The surface that this nanobody covered had a helical stretch of the target at its centre, with a cluster of aromatic and aliphatic side chains beside it and a second helix, near the end of the chain, at its edge. The target was a bacterial protein with a SnoaL 3 domain, from the NTF2 superfamily.

Target sequence: MRWLICLVGLLCHSALATEKEAVDNVISNLHKFAAQANYASYFAQYDEEAIFIGTDASETWTLEEFKNYAKPVFDRGSGWTYKSRERHIYFSPNKDVAWFDELLDNASLGLTRGTGVLIKTEGGWKFTQYHLTIPIPNELAKTLTSQIKTFSAGNKKPVE

Starting nanobody (VHH) sequence: QVQLVESGGGLVQPGGSLRLSCAASGFSLRFFAMNWVRQPPGKGLEWVSGISPRGFETTYADSVEGRFTIIRDNDKKMVYLQMTSLKTEDTAVYYCARENSSVFFGTEPIMDVEGQGTQVTVSS

In silico complex, binder last:
């Protein structure tokens, strides 16, 4: 009779916690492989239709464009490092789509925010979008937006 | 395959003008900063000029500022170097190079010299 109690606790824990842990691991592995300059493992985390969105408004890359753009960075052997400070993961009702937000520390940029979307595939959870931003403190927003407006007025080309 | 093909070099007199071209293929030029670098006879590579991915910012070495103009046409996948008031010290092989300038990847840009270059000779 006392050995049946352990099986019930294990089954209740594994259903939702397992999917959240799986997505959490994929996101953490993305940053790990980037920091290790591991090209093959880094890009294995993406679905083939994925997009990557950088901090500049022109930086919307298809997976092929991003692979080509990032290849020299990986080849130099240092990669790049973002350390997660906090992360929140959410699921669709059918548990086949996940989205997240995270705060990240970077030595060059300071505080950043990553957001994205993952889909569940036969090969596990894969990114279909990652977007990195530099969040602007409200206290600085007026000054920074004025500077951005001045910069944009001096460069009258459409954003691609 | 990534390819950069320089052209437009030649022999020119001091005070003359020349326009170099760089044709890009095998990648999306619009995402990269582009640079001209040169190798004078018997010397190493030296940086000449750079242009941001959308052409909003241009930079020049002190030795060429005011004489050279870098231009890009992303739709045609072309980069140009318009050279004027040429001096004998501008004699070199000129290469174009792409640069990863996105801040996402950190502080040190990576520059690739991929082409064969184009010879510029400034001589009386």
């Amino acid at each position: 009779m006392r050995w049946l109690i352990c099986l019930v606790g294990l089954l209740c824990h594994s259903a939702l916690a397992t999917e959240k842990e799986a997505v959490d691991n994929v996101i953490s592995n993305l940053h790990k492989f980037a920091a290790q300059a591991n090209y093959a493992s880094y890009f294995a985390q993406y679905d083939e239709e994925a997009i990557f969105i950088g901090t500049d408004a022109s930086e919307t890359w298809t997976l092929e464009e991003f692979k080509n753009y990032a290849k020299p960075v990986f080849d130099r052997g240092s990669g790049w490092t973002y350390k997660s400070r906090e992360r929140h993961i959410y699921f669709s009702p059918n548990k086949d789509v996940a989205w997240f937000d995270e705060l990240l520390d970077n030595a060059s940029l300071g505080l950043t925010r990553g957001t994205g979307v993952l889909i569940k595939t036969e090969g596990g959870w894969k990114f279909t979008q990652y977007h990195l931003t530099i969040p602007i403190p409200n206290e600085l927003a007026k000054t920074l937006t004025s500077q951005i407006k001045t910069f944009s007025a001096g460069n009258k080309k459409p954003v691609e | 395959q990534v390819q950069l093909v320089e052209s437009g070099g030649g022999l020119v007199q001091p005070g003359g003008s020349l326009r170099l071209s760089c044709a890009a293929s095998g990648f999306s030029l619009r995402f990269f900063a582009m640079n001209w670098v040169r190798q004078p006879p018997g010397k190493g590579l030296e940086w000449v000029s750079g242009i941001s991915p959308r052409g909003f910012e241009t930079t020049y070495a002190d030795s060429v500022e005011g004489r050279f103009t870098i231009i890009r046409d992303n739709d045609k996948k072309m980069v140009y170097l318009q050279m004027t008031s040429l001096k004998t010290e501008d004699t070199a092989v000129y290469y174009c190079a792409r640069e990863n300038s996105s801040v996402f990847f950190g502080t040190e840009p990576i520059m690739d010299v991929e082409g064969q270059g184009t010879q510029v000779t400034v001589s009386s």

All structures and binding effects described here were computed, not measured. Residues are numbered sequentially along each chain, without an antibody numbering scheme, and every mutation was made in the binder.

At the start, the binder's third hypervariable loop, CDR3, supplied most of the interface. Its Phe104 lay against target Phe52, Trp80, Tyr82 and Leu132, and its Phe105 against target Phe66, Tyr69, Ala70, Val73 and Trp80. Binder residues 100 to 102 gathered around target Tyr69, as did Phe31 and Phe32 of CDR1, while Phe56 of CDR2 reached target Asn155 and Lys157.

In round 1, swapping phenylalanine 31 to glutamate and phenylalanine 56 to tryptophan in the starting design severely impaired predicted binding. Binder Phe31 had rested on target Trp61, Glu65 and Tyr69. Glutamate kept Trp61 and hydrogen-bonded to it, but gave up Tyr69 and brought a negative charge close to Glu65, a likely source of repulsion. Binder Trp56 held target Asn155 but not Lys157, and the binder's Arg54 and Arg98 lost target Ser58 and Asn68, respectively. The starting design remained the baseline, the best design so far.

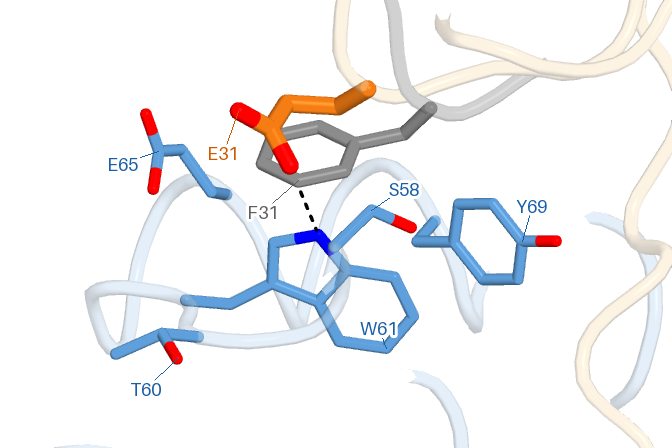
Phenylalanine 31 (gray) to glutamate (orange), with target residues including Trp61, Glu65 and Tyr69 in blue. In every panel, a dashed line is a polar contact in that particular model; the text goes by what most predictions agree on, which may be fewer bonds.

The round 2 variant, with arginine 54 to serine, phenylalanine 56 to histidine, phenylalanine 105 to arginine and threonine 107 to tyrosine, was predicted to lose a great deal of affinity. It could not be placed reliably on the target and was dropped. Putting a charge into the hydrophobic seat of binder Phe105 was a plausible cause, although the other mutations also altered contacting residues.

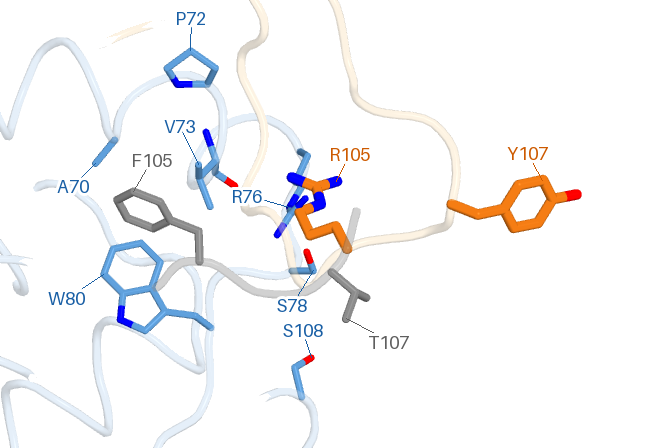
Phenylalanine 105 to arginine and threonine 107 to tyrosine, overlaid on the baseline pose near target Val73, Trp80 and Ser108.

Introducing glutamate 57 to aspartate and phenylalanine 104 to proline in round 3 sharply lowered predicted binding, and the pose was uncertain. Binder Glu57 had only grazed target Phe151, so suspicion fell on position 104. Proline has neither an aromatic ring nor a backbone NH, which put at risk both the packing and the backbone hydrogen bond to target Tyr82.

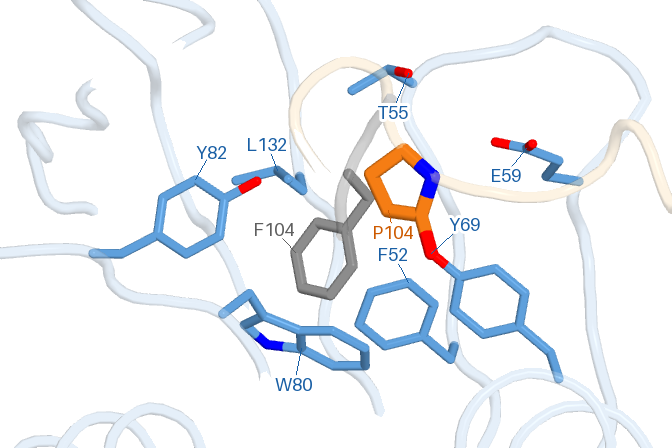
Phenylalanine 104 to proline, among target Phe52, Trp80, Tyr82 and Leu132.

Against the same baseline, round 4 combined asparagine 100 to phenylalanine, serine 102 to valine, phenylalanine 105 to methionine and aspartate 112 to glycine, which greatly reduced computed affinity. No dependable model of the complex emerged. Valine lacks the hydroxyl with which binder Ser102 had bonded to target Glu59, and methionine lacks the flat face of binder Phe105, so either might have contributed.

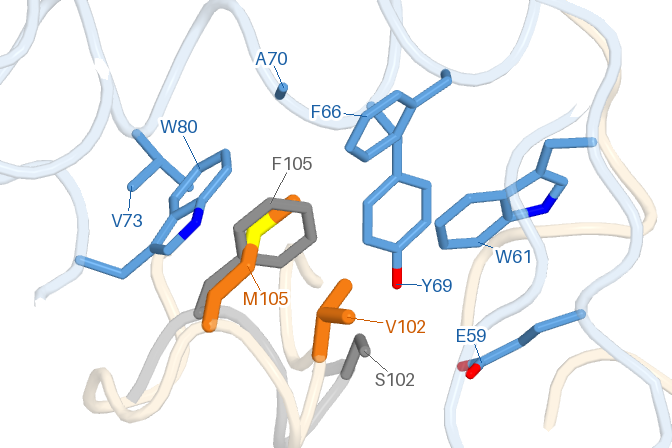
Phenylalanine 105 to methionine and serine 102 to valine, with target Glu59, Phe66, Tyr69 and Trp80.

With phenylalanine 27 to aspartate and glutamate 108 to tryptophan introduced in round 5, predicted affinity fell steeply. Binder Asp27 formed a hydrogen bond to target Asn68, which the phenylalanine had merely brushed, but binder Arg98 lost its own bond to that residue. The tryptophan found no lasting partner, where glutamate had lightly touched target Arg76. These small changes did not explain so large a loss.

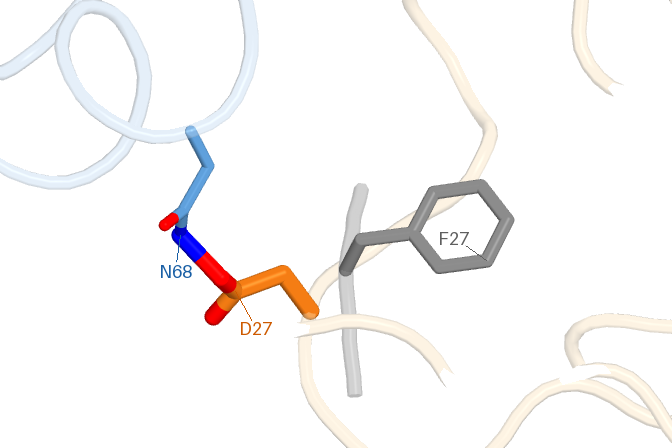
Phenylalanine 27 to aspartate, beside target Asn68.

Swapped into the starting design in round 6, phenylalanine 32 to tyrosine and phenylalanine 56 to methionine boosted predicted binding. Binder Tyr32 lay against target Tyr69 as before. Binder Met56 exchanged target Lys157 for Phe151 and Ser152, kept Asn155 and added a backbone hydrogen bond to it. A flexible side chain may have followed the end of that helix better than a rigid ring, though neither mutation was tested alone. Despite losing the bond from binder Arg98 to target Asn68, this variant became the baseline.

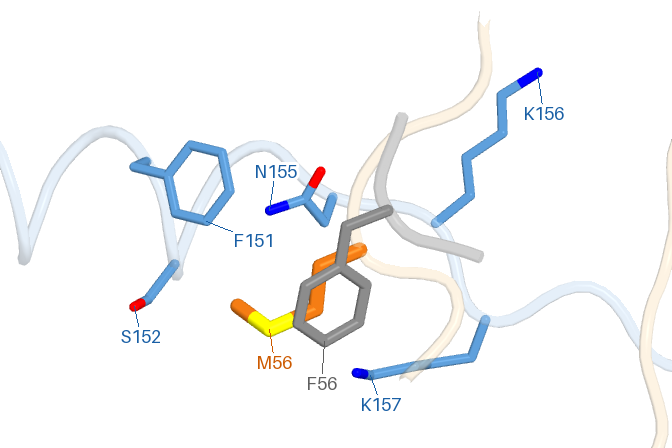
Phenylalanine 56 to methionine, with target Phe151, Ser152, Asn155 and Lys157.

The variant carrying serine 102 to tyrosine and aspartate 112 to methionine, in round 7, was expected to lose affinity. Binder Ser102 had hydrogen-bonded to target Glu59 and, through its backbone, to Tyr69. Tyrosine did neither and only skimmed target Ser108, suggesting that the site suited a small polar residue. Binder Met112 settled against target Pro72 and binder Glu57 against target Phe151, but contacts with target Thr60 and Ser58 disappeared. The baseline stood.

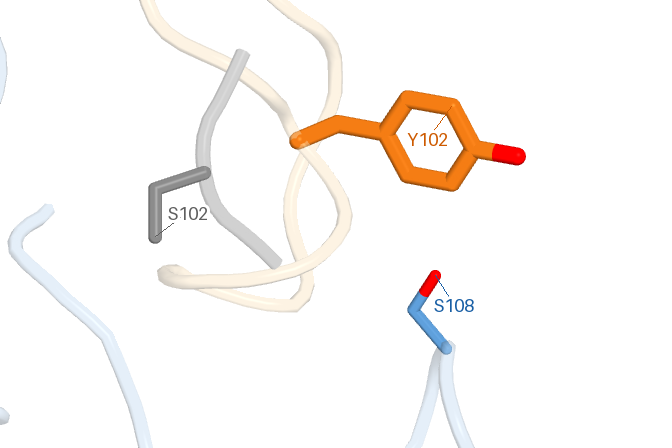
Serine 102 to tyrosine near target Ser108, with the earlier binder overlaid on the variant's pose.

Round 8 introduced glycine 26 to histidine, tyrosine 32 to proline, phenylalanine 104 to arginine and threonine 107 to histidine, and lowered predicted binding drastically. Without a trustworthy pose, only the old contacts offered clues. Proline removed a ring from beside target Tyr69, and arginine brought a charge to a position surrounded by largely nonpolar target side chains.

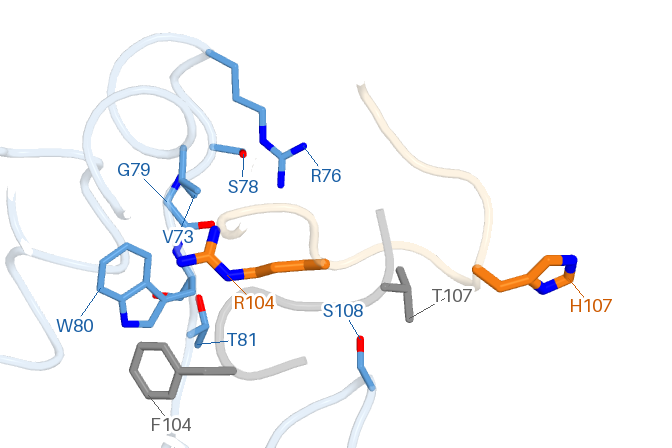
Phenylalanine 104 to arginine and threonine 107 to histidine, overlaid on the baseline pose near target Arg76, Trp80 and Ser108.

Relative to the baseline, asparagine 100 to proline lowered modelled affinity in round 9. Asparagine had leaned on target Tyr69 and hydrogen-bonded to its backbone, whereas proline lost that bond and spread across target Tyr69, Pro72 and Val73. CDR1 contacts shifted too. Binder Phe31 and Tyr32 gained hydrogen bonds around target Asn68 and Tyr69, but target Glu65 lost a hydrogen bond from binder Ser28 and a salt bridge from binder Arg30, and Phe31 left target Thr60. Proline's rigid backbone may have forced a rearrangement that cost more than the added packing returned.

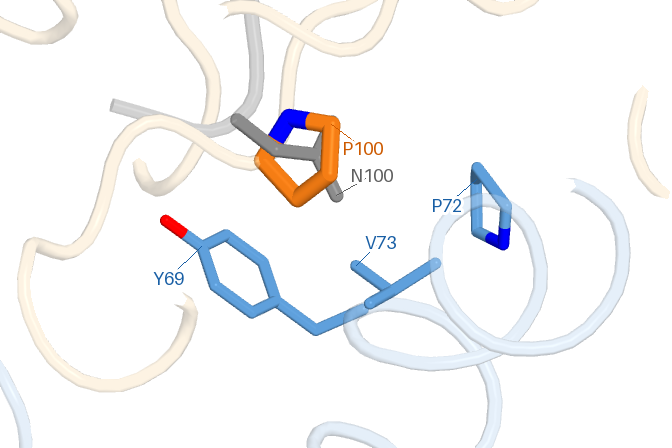
Asparagine 100 to proline, facing target Tyr69, Pro72 and Val73.

With asparagine 100 to valine introduced in round 10, predicted affinity rose. Valine also gave up the hydrogen bond, but it nestled against target Tyr69 and Pro72 with no contacts changed elsewhere. This nonpolar patch of helix apparently favored a compact hydrophobic side chain without proline's backbone constraint. Val100 joined the baseline.

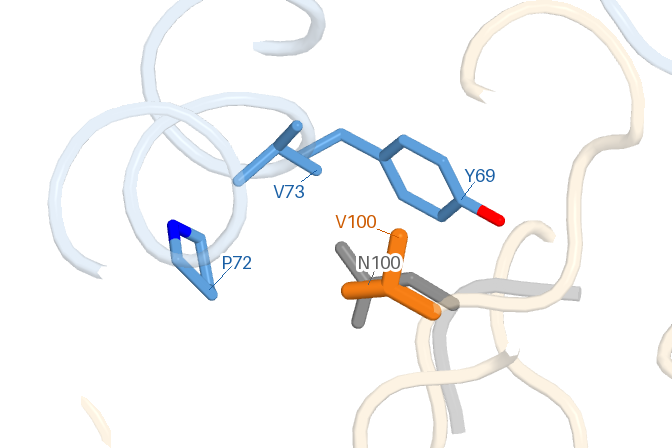
Asparagine 100 to valine, facing target Tyr69, Pro72 and Val73.

Placed in this baseline in round 11, glycine 55 to asparagine impaired predicted binding. Neither residue made more than glancing contact with the target, but the neighboring binder Met56 lost its packing against target Phe151 and Asn155, along with its backbone hydrogen bond. Glycine probably allowed a CDR2 turn that held the methionine in place, and it was retained.

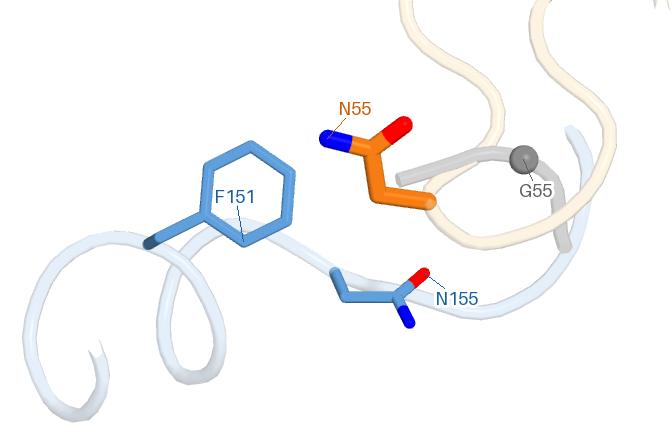
Glycine 55 to asparagine, near target Phe151 and Asn155.

The round 12 variant, combining tyrosine 32 to alanine, valine 100 to serine, serine 102 to phenylalanine and phenylalanine 104 to leucine, was predicted to lose much of its affinity. Its position on the target was unresolved. The mutations trimmed the binder side chains facing target Tyr69 at positions 32 and 100, put bulk in place of Ser102 and removed the ring at 104, but their effects could not be separated.

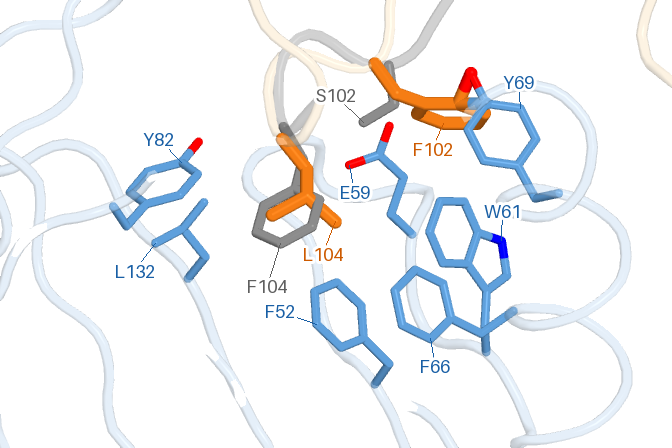
Phenylalanine 104 to leucine and serine 102 to phenylalanine, with target Phe52, Glu59, Tyr69 and Tyr82.

Introducing arginine 98 to serine, serine 101 to threonine, phenylalanine 104 to histidine and threonine 107 to glutamate in round 13 lowered computed binding. Binder Thr101 preserved the backbone bond to target Tyr69, Glu107 met target Ser108, and Ser98 made no stable contact. Binder His104 kept the phenylalanine's partners and added a hydrogen bond to target Trp80, although its smaller, more polar ring may have been a poorer fit. Elsewhere, binder Tyr32 gained a bond to the backbone of target Tyr69, while Met56 lost its bond to target Asn155 and Val100 left target Pro72. Nothing was carried forward.

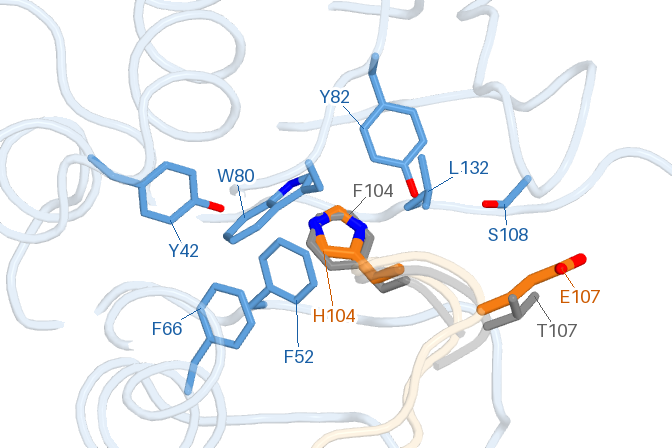
Phenylalanine 104 to histidine and threonine 107 to glutamate, with target Phe52, Trp80, Tyr82 and Ser108.

Compared with the baseline, tyrosine 32 to glutamate and glycine 106 to serine greatly lowered predicted affinity in round 14, leaving no credible pose. Glutamate replaced the ring that had lain on target Tyr69 with an acid. Binder Gly106 had scarcely reached target Ser108, but its flexibility might have mattered to the shape of CDR3.

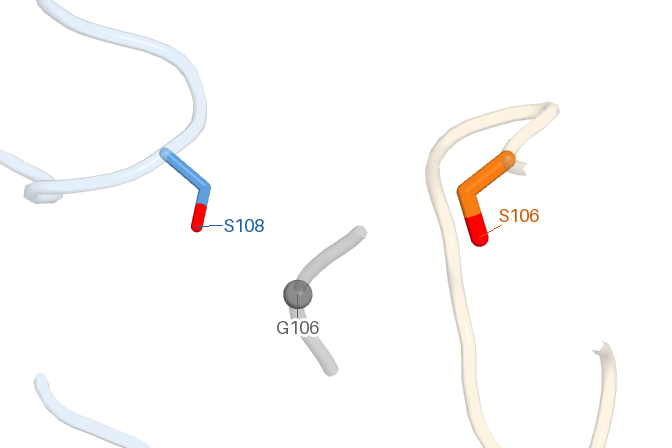
Glycine 106 to serine, overlaid on the baseline pose beside target Ser108.

With arginine 30 to histidine, phenylalanine 104 to tyrosine, threonine 107 to glycine and aspartate 112 to tryptophan introduced in round 15, modelled affinity rose. Binder Tyr104 retained every contact of the phenylalanine, reached target Phe66 and hydrogen-bonded to target Tyr42 and Trp80. Its hydroxyl seemed to satisfy polar groups within the aromatic cluster at no cost in ring packing.

Binder Trp112 covered target Pro72, which aspartate had hardly touched, as binder Val100 withdrew from it. Binder Val103 gained target Thr55, Gly107 stayed peripheral, and His30 gave up the salt bridge to target Glu65. Although Tyr104 offered the clearest rationale, the gain belonged to the whole set, which became the baseline.

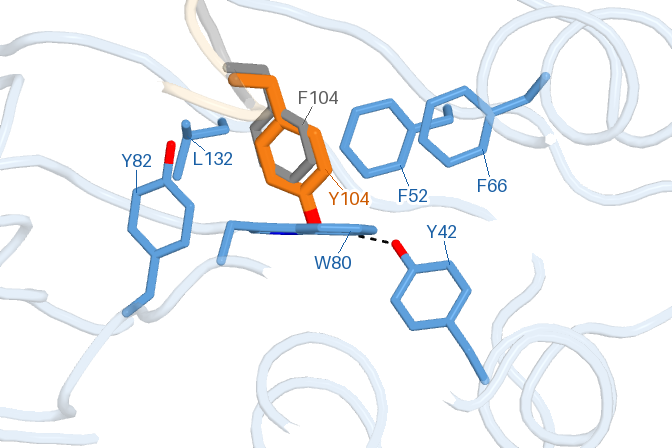
Phenylalanine 104 to tyrosine, among target Tyr42, Phe52, Phe66, Trp80, Tyr82 and Leu132.

Swapped into that baseline in round 16, methionine 56 to tyrosine, serine 101 to phenylalanine, valine 103 to methionine and phenylalanine 105 to methionine strongly impaired predicted binding. The complex could not be modelled with confidence. Larger residues at binder positions 101 and 103 may have crowded the loop against target Tyr69, Thr55 and Leu109, while the Phe105 ring and the flexible Met56 were both lost.

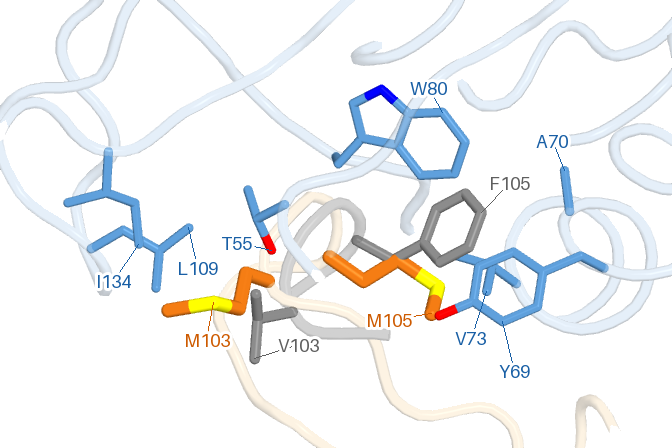
Phenylalanine 105 to methionine and valine 103 to methionine, with target Thr55, Tyr69, Trp80 and Leu109.

In round 17, the variant with tyrosine 32 to phenylalanine, methionine 56 to aspartate, valine 100 to phenylalanine and valine 103 to glutamate was expected to lose affinity heavily. It had no well-defined pose. Phe32 had been tolerated in the starting binder, so likelier causes were the bulk at position 100 and the acids replacing nonpolar residues that had touched target Phe151 and Leu109.

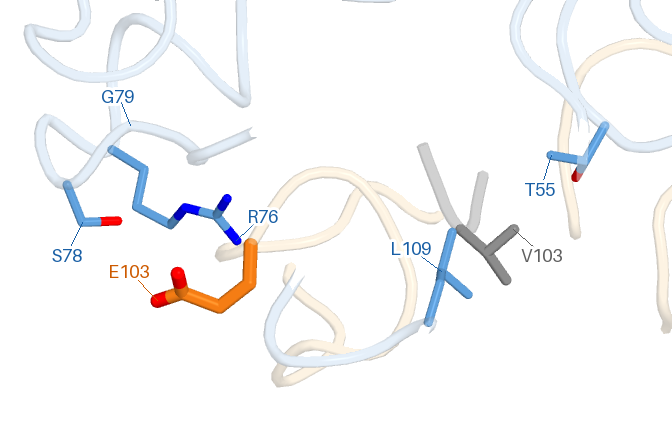
Valine 103 to glutamate, overlaid on the baseline pose with target Thr55, Arg76 and Leu109.

Introducing tyrosine 32 to methionine, valine 100 to methionine, tyrosine 104 to tryptophan and phenylalanine 105 to tryptophan in round 18 lowered predicted binding by a wide margin. No reliable placement was found, even though all the new side chains were hydrophobic. Adjacent tryptophans may have been too large for the spaces around target Phe66 and Trp80, though the methionines could also have contributed.

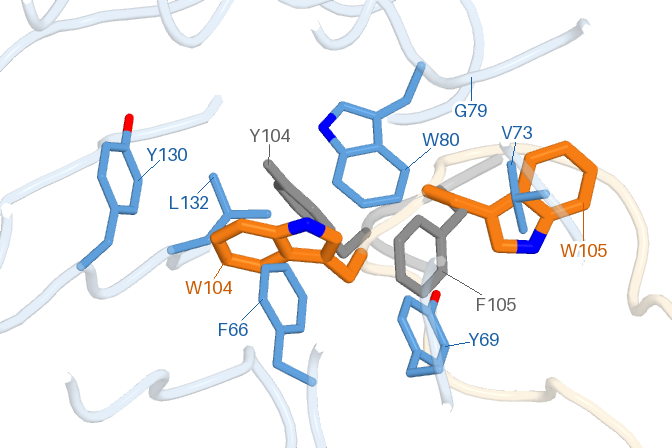
Tyrosine 104 to tryptophan and phenylalanine 105 to tryptophan, with target Phe66, Tyr69, Trp80 and Leu132.

The best design overall came from round 15, with a confidently modelled interface and far better predicted binding than the start. It differed from the starting nanobody by His30, Tyr32, Met56, Val100, Tyr104, Gly107 and Trp112.

Final sequence: QVQLVESGGGLVQPGGSLRLSCAASGFSLHFYAMNWVRQPPGKGLEWVSGISPRGMETTYADSVEGRFTIIRDNDKKMVYLQMTSLKTEDTAVYYCAREVSSVYFGGEPIMWVEGQGTQVTVSS

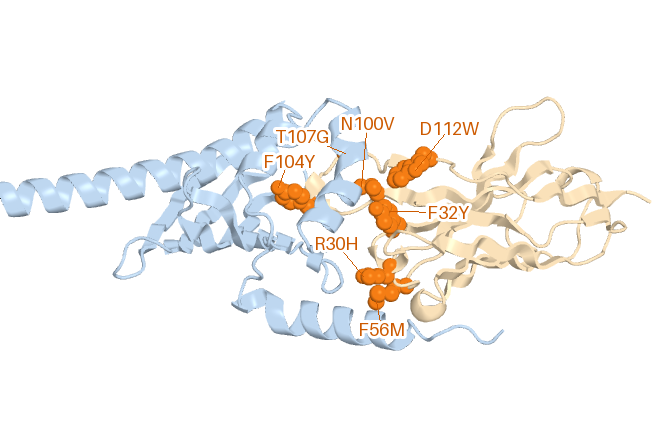
The whole final complex, with the target in pale blue, the binder in pale orange and the side chains that differ from the start as orange spheres.

The predictions favored a binder anchored by six-membered aromatic rings in CDR3: tyrosine at 104, packed into the target's aromatic cluster and bonded to its Tyr42 and Trp80, and phenylalanine at 105 against the adjoining helix. Around target Tyr69, they favored aromatics at binder positions 31 and 32, a compact valine at 100 and small serines at 101 and 102, the latter bonding to target Glu59. Nonpolar binder residues completed the rim, with Val103 on target Thr55 and Leu109, Ile110 and Trp112 around target Pro72, and Met56, preceded by Gly55, on target Phe151 and Asn155.

The clearest things to avoid, each tested alone, were proline at binder position 100 and asparagine at 55. Combined mutations also argued, less directly, against acids at 31, 32, 56 and 103, larger residues at 102, and charged, non-aromatic or oversized residues at 104 and 105. New contacts did not by themselves ensure better predicted affinity, and every improved design kept the existing grip on target Tyr69 and the aromatic cluster.